Biochemist: One leucine, in a loop of the target, has side chains from both binder helices gathered around it. The target is an antirepressor protein C-terminal domain-containing protein from Gammaproteobacteria, and the design is a 78-residue minibinder.

The target sequence is: MNAPQRPQPPRVLGQRYTLQEAAALLGTGRNTLCKRLRELGMLDASNVATRPHTSTGRLVVELKAYENPGLGAERPYGKTLVTERGLLYIANRLNIRIQREAANDG

The starting binder is: MSLEEMLRMVEKAEGEVAKRINALERIYKALQASSENTKRLEEQAQRAAYILVLIDLKLDNIAQELKKRIRKERGEPQ

Backbone model:
Amino acid sequence: MNAPQRPQPPRVLGQRYTLQEAAALLGTGRNTLCKRLRELGMLDASNVATRPHTSTGRLVVELKAYENPGLGAERPYGKTLVTERGLLYIANRLNIRIQREAANDG
Amino acid sequence: MSLEEMLRMVEKAEGEVAKRINALERIYKALQASSENTKRLEEQAQRAAYILVLIDLKLDNIAQELKKRIRKERGEPQ
């Protein structure tokens, strides 16, 4: 009658987070997270993910255009996203518990 | 076996785990594009990938410890 569901393991494929979302899941602010990731060598000075961590799939760099590139007035820039495996890696390296308490939506 | 040899073995294992997770990511995306009757396979891929991620974290912990010991043997800063 009341057998509660077991917690399911994290879904590690297909999930990507912004740095702000990843910071929230780690219980910290975006700027603090970015500083820690730069100290770990995961981000460069411009907060773009470094190649060892994009190669392993922990971080992803999306090329974004601030404006349409038709006239060459604006160049693409790299926006760093954190995958779920990246989030687990970061939590492990920083010894932080991931906060997944969004269950109030059901 | 030297600490350096151990580190190389761990790093090679990490590389192999990363390759398999990346392959599962590609399979997962292909399954999502093929919308019907694939949910069980997607869940199996998720479970396999999660196990590989747990292994990857343990390998990285070992690699970080080996790097610390190597730097201490060389007298290098952390």

Structural biologist: That leucine is target L13. The site also takes in target S55 to R58 and a helical face from R85 to R93. All structures and binding effects here are computed predictions, not measurements.

Biochemist: Binder A18, in helix 1, rests against target T56. With A to N at position 18, is the binder predicted to lose grip?

Structural biologist: No, its modelled grip stays about the same. The asparagine still touches target T56 and adds a hydrogen bond to target R85, with no evident benefit. The edit is not kept.

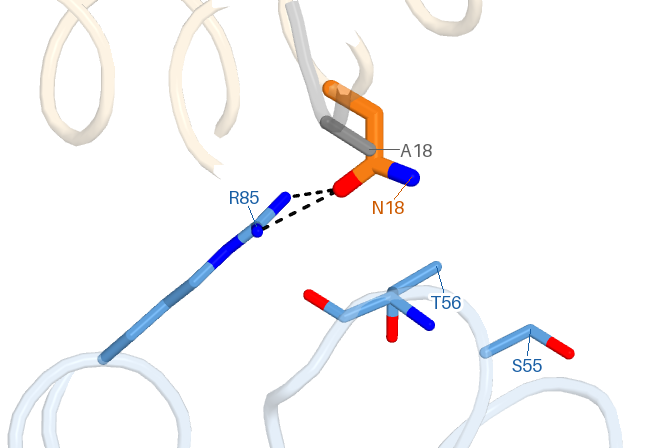
A to N at position 18, with the old side chain gray, the new one orange and target S55, T56 and R85 blue. Here and below, any dashes link polar atoms that lie close in one sampled model; the discussion ignores those that don't recur across predictions.

Biochemist: Binder I21, in helix 1, lies against target R85. Does I to Q at position 21 make predicted binding less effective?

Structural biologist: Yes, less effective, and no reliable bound arrangement emerges. Isoleucine may suit the hydrocarbon stretch of that arginine better than a polar amide does.

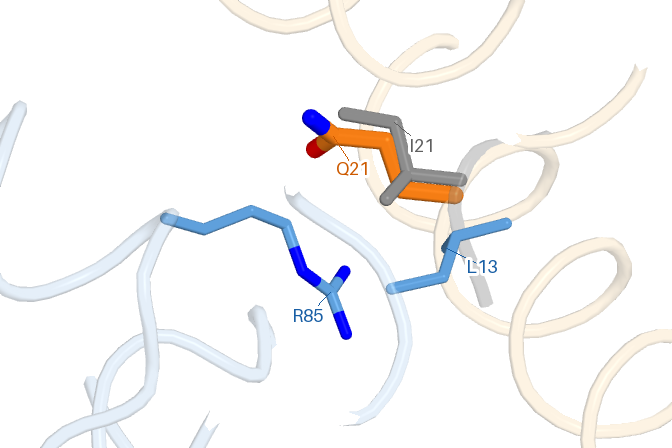
I to Q at position 21, beside target L13 and R85.

Biochemist: Take Y to F at position 28, E to R at 43, Q to Y at 46 and L to H at 57. In helix 1, binder Y28 touches target L13 and G14. In helix 2, E43 pairs with target R11, Q46 touches target R11 and L13 and hydrogen-bonds to the V12 and L13 backbone, and L57 meets target L88, Y89 and N92. Is this variant expected to stick better?

Structural biologist: No, predicted binding is far worse, and its placement is uncertain. Lost backbone bonds or an arginine facing target R11 could contribute, but the edits cannot be separated.

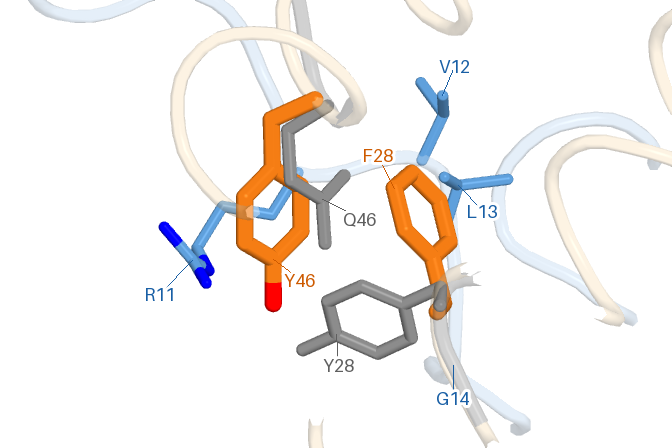
Q to Y at position 46 and Y to F at 28, overlaid on the earlier pose with target R11, V12, L13 and G14.

Biochemist: With I to V at position 21, against target R85, and L to D at 57, against target L88, Y89 and N92, would the modelled binder hold more firmly?

Structural biologist: No, less firmly, with no dependable model of the complex. Putting a carboxylate on a largely nonpolar patch is probably costly, though the shorter valine may matter too.

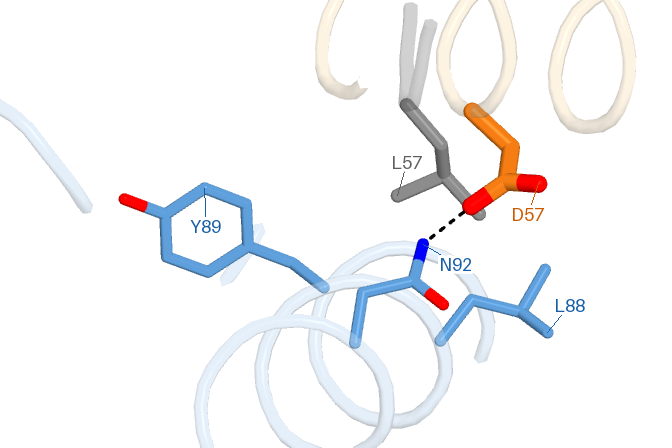
L to D at position 57, with target L88, Y89 and N92.

Biochemist: Consider Q to I at position 44 and K to L at 67, helix 2 sites without steady target contact. True or false: predicted binding is less tight than for the best design so far.

Structural biologist: False; it is predicted to be far tighter, and both edits carry forward. Neither new residue consistently reaches the target, so contacts don't explain the gain. The pair might stabilize the binder's own fold.

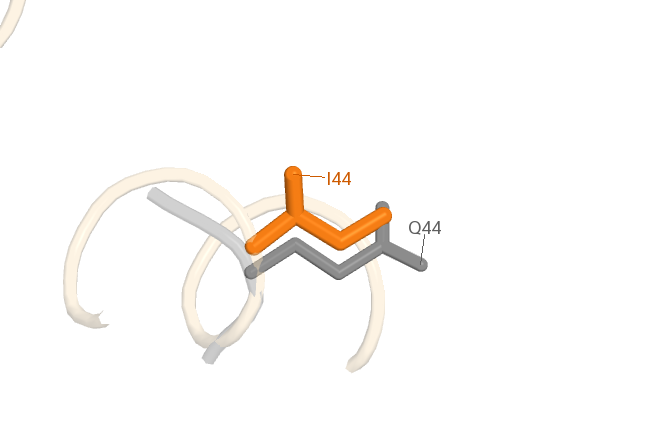
Q to I at position 44, with no target residue near enough to draw.

Biochemist: Say we make M to I at position 9, a helix 1 site with no lasting target contact. Predicted gain, loss or no real change?

Structural biologist: A loss. Isoleucine also stays off the interface, so the cause is unclear; its branched side chain may suit the helix less well.

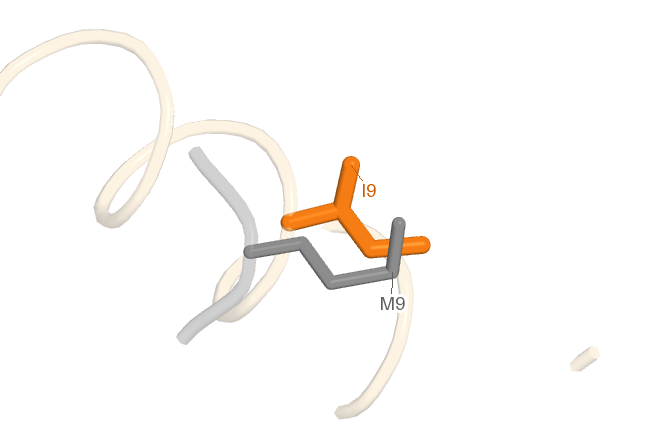
M to I at position 9, with no target residue in drawing range.

Biochemist: Now R to P at position 20, A to K at 33, L to N at 57 and R to M at 69. Only binder L57 steadily engages the target, at L88, Y89 and N92. Would the modelled grip loosen?

Structural biologist: Yes, greatly, and the binder cannot be placed with confidence. Proline could disrupt helix 1, and asparagine offers less nonpolar surface than leucine, but neither is tested alone.

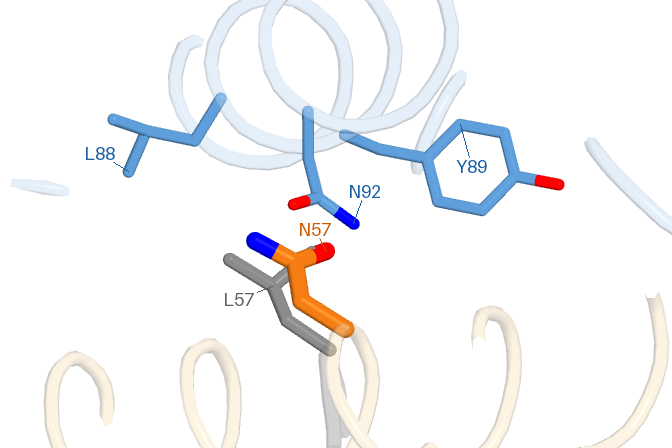
L to N at position 57, near target L88, Y89 and N92.

Biochemist: What about E to I at position 14, L to F at 24, A to E at 45 and L to K at 57? Binder E14 grazes target R58, L24 contacts target L13, A45 just brushes it, and L57 occupies its helical patch. Is binding predicted to be less effective?

Structural biologist: Yes, far less, and the new contacts are uncertain. Charges near target L13 and L88 plausibly suit those leucines poorly.

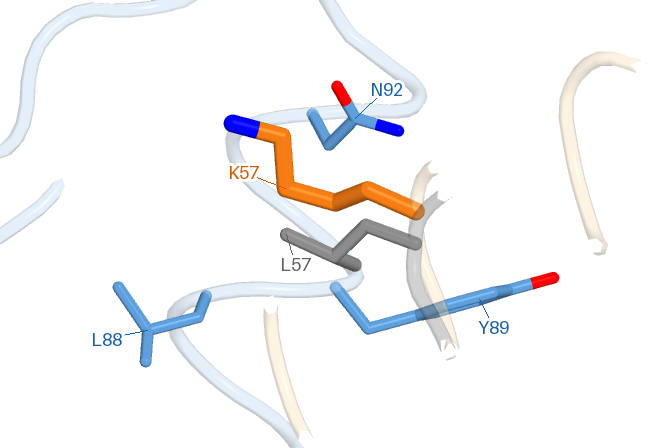
L to K at position 57, superimposed on the earlier pose with target L88, Y89 and N92.

Biochemist: Binder K12, in helix 1, has no regular target partner. Does K to E at position 12 make the binder stick better in the prediction?

Structural biologist: No, predicted binding gets worse. Glutamate finds no partner on the target either, so the contacts leave this unexplained.

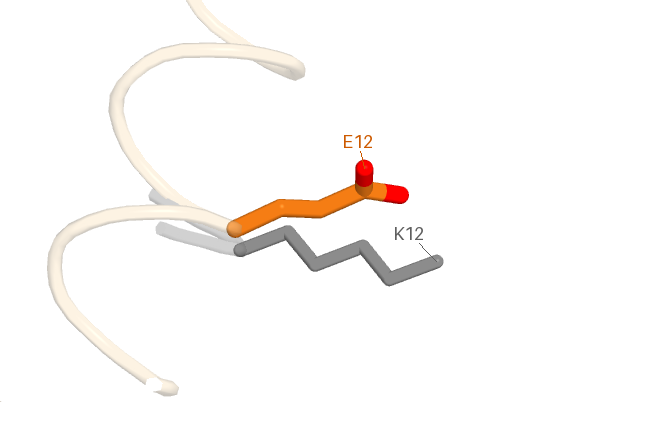
K to E at position 12, with no target residue close enough to show.

Biochemist: Suppose we combine A to L at position 18, A to L at 45, Q to M at 46 and D to R at 56. Binder A18 touches target T56, A45 skims target L13, Q46 bonds to the loop backbone, and D56 pairs with target R58. Would the predicted hold be firmer?

Structural biologist: No, far less firm, with no trustworthy placement. Methionine cannot reproduce glutamine's hydrogen bonds, and the arginine may repel target R58, though the blame could lie with any of these edits.

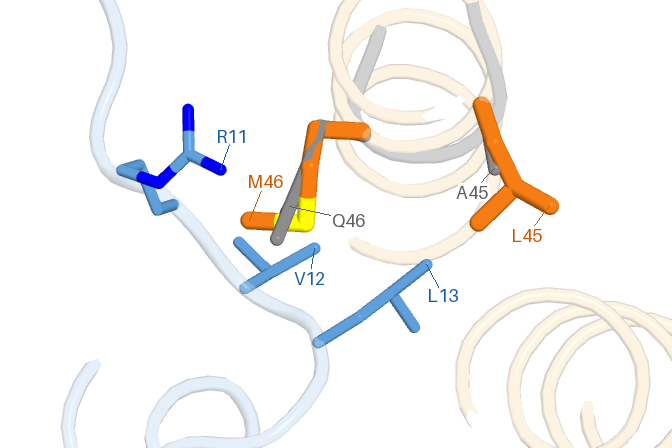
Q to M at position 46 and A to L at 45, set on the earlier pose beside target R11, V12 and L13.

Biochemist: Binder A30, in helix 1, makes no steady target contact. True or false: A to E at position 30 weakens computed binding.

Structural biologist: False; computed binding is far tighter, and the edit joins the best design so far. The glutamate stays off the interface, but binder A49 now meets target V12. A subtle shift in seating is possible, though that hardly explains so large a gain.

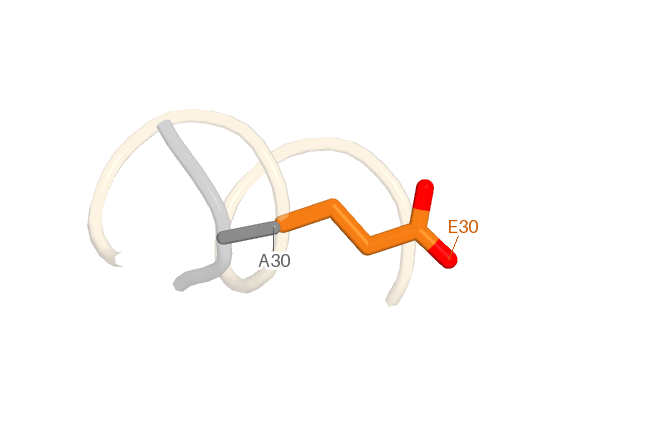
A to E at position 30, with no target residue near enough to appear.

Biochemist: Say we introduce I to Y at position 21, Y to R at 28, Q to Y at 46 and Q to Y at 64. The old residues meet target R85, L13, the R11 to L13 stretch and R93, respectively. Predicted gain, loss or no real change?

Structural biologist: A large loss, leaving the bound position unresolved. The tyrosines may crowd the interface, and the amide that bonds to the target backbone is gone again.

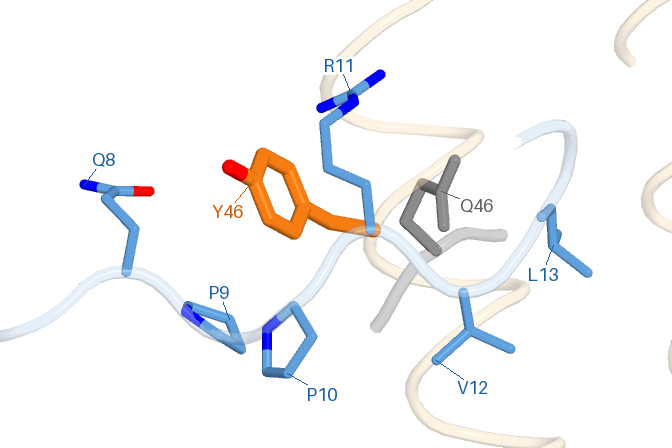
Q to Y at position 46, overlaid on the earlier pose with target Q8 through L13.

Biochemist: Next come A to E at position 23, I to E at 51, D to S at 56 and A to K at 63. Only binder D56 has a steady partner, through its salt bridge to target R58. Would the predicted grip loosen?

Structural biologist: No, it is predicted to tighten, and all four edits stay. None of the new residues steadily touches the target, but binder E14 now bridges to target R58. Meanwhile binder L24 leaves target L13, E25 loses its bond to the target G14 backbone, and A49 leaves target V12. The new bridge may compensate for the old, but no single edit earns the credit.

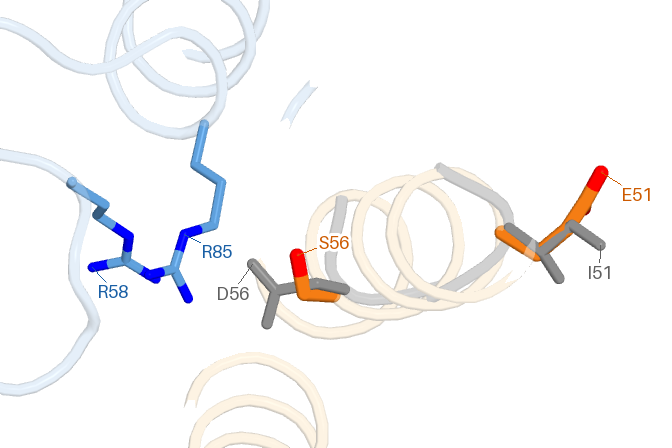
D to S at position 56 and I to E at 51, with target R58 and R85.

Biochemist: Take E to K at position 14, A to G at 45, Y to K at 50 and Q to R at 64. Binder E14 pairs with target R58, A45 brushes target L13, Y50 covers target P9, P10 and V12, and Q64 touches target R93. Is modelled binding less effective?

Structural biologist: Yes, far less, with no convincing complex. Possible causes include positive charges facing arginines, glycine loosening helix 2, and the loss of an aromatic ring against the prolines.

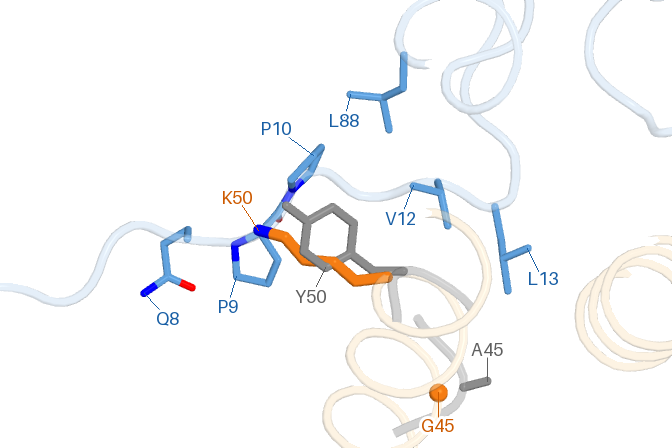
Y to K at position 50 and A to G at 45, placed on the earlier pose near target P9, P10, V12 and L13.

Biochemist: Consider E to A at position 14, N to K at 22, E to K at 42 and L to M at 57. Binder E14 bridges to target R58, N22 hydrogen-bonds to target R85 and the S55 backbone, E42 has no steady partner, and L57 meets target L88, Y89 and N92. Is this expected to stick better?

Structural biologist: No, predicted binding is far worse. The bridge disappears, binder K22 keeps only the backbone bond, and M57 misses target Y89. Binder V53 also loses target L88, and binder R47 comes near the like-charged target R6. These setbacks probably add up.

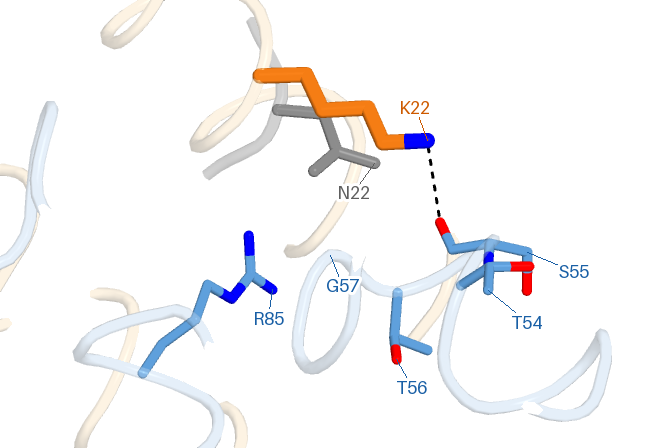
N to K at position 22, with target S55, T56 and R85.

Biochemist: With only E to D at position 14, the partner of target R58, would the modelled hold be firmer?

Structural biologist: No, about as firm as before. Aspartate preserves the salt bridge, suggesting that charge matters more than length here. The best design so far keeps glutamate.

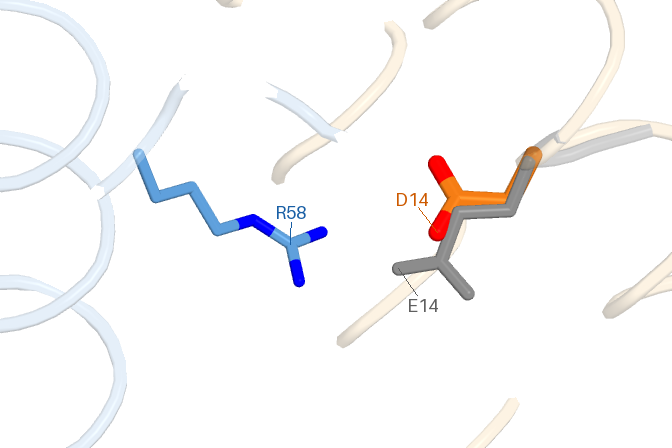
E to D at position 14, next to target R58.

Biochemist: Take E to K at position 14, A to L at 18, Y to E at 28 and D to V at 60. Binder E14 pairs with target R58, A18 touches target T56, Y28 bonds to target R11 and leans on L13, and D60 meets target Y89. True or false: predicted binding is less tight.

Structural biologist: True, far less tight in the prediction, and the binding geometry is uncertain. Repulsion from target R58 and lost packing around target L13 are plausible contributors.

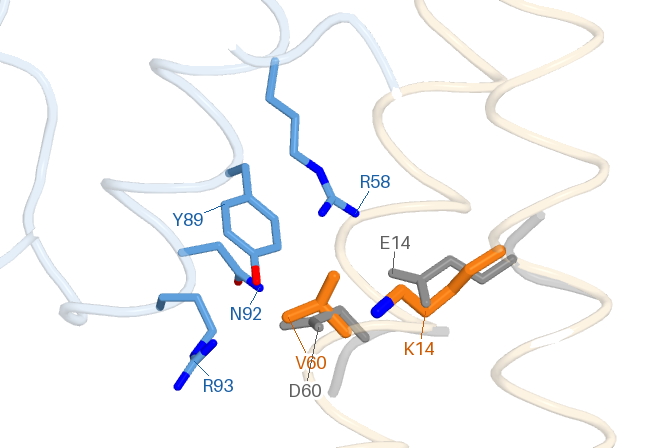
D to V at position 60 and E to K at 14, mapped onto the earlier pose with target R58, Y89, N92 and R93.

Biochemist: Which design comes out best overall?

Structural biologist: The one combining A to E at positions 23 and 30, Q to I at 44, I to E at 51, D to S at 56, A to K at 63 and K to L at 67. It is predicted to bind far better than the start, with a confidently modelled interface.

Its sequence is: MSLEEMLRMVEKAEGEVAKRINELERIYKELQASSENTKRLEEIAQRAAYELVLISLKLDNIKQELLKRIRKERGEPQ

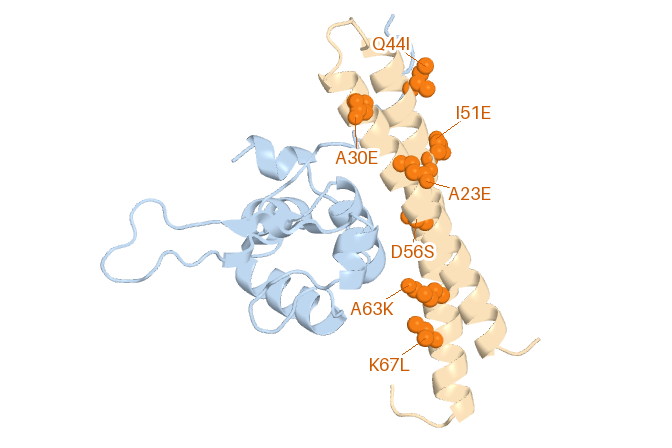
The final complex, with the target pale blue, the binder pale orange and side chains that differ from the start as orange spheres.

Biochemist: So what does this target want from a binder?

Structural biologist: At the target's P9 to L13 loop, the predictions favor a binder glutamine at 46 for backbone hydrogen bonds, aromatic rings at 28 and 50, and compact nonpolar residues at 49 and 53. Along the target's R85 to R93 helix, they favor binder isoleucine at 21 and leucine at 57, bordered by polar D60, N61 and Q64. Binder N22 and E25 supply polar partners for target R85, and either acidic residue at 14 serves target R58.

The predictions argue against positive charges facing those arginines, a polar residue at 57, or giving up the amide at 46, although these lessons rest on combined edits. They also favor attention beyond the interface: every retained edit leaves a side chain with no steady target contact, while other edits at such sites, positions 9 and 12, weaken predicted binding.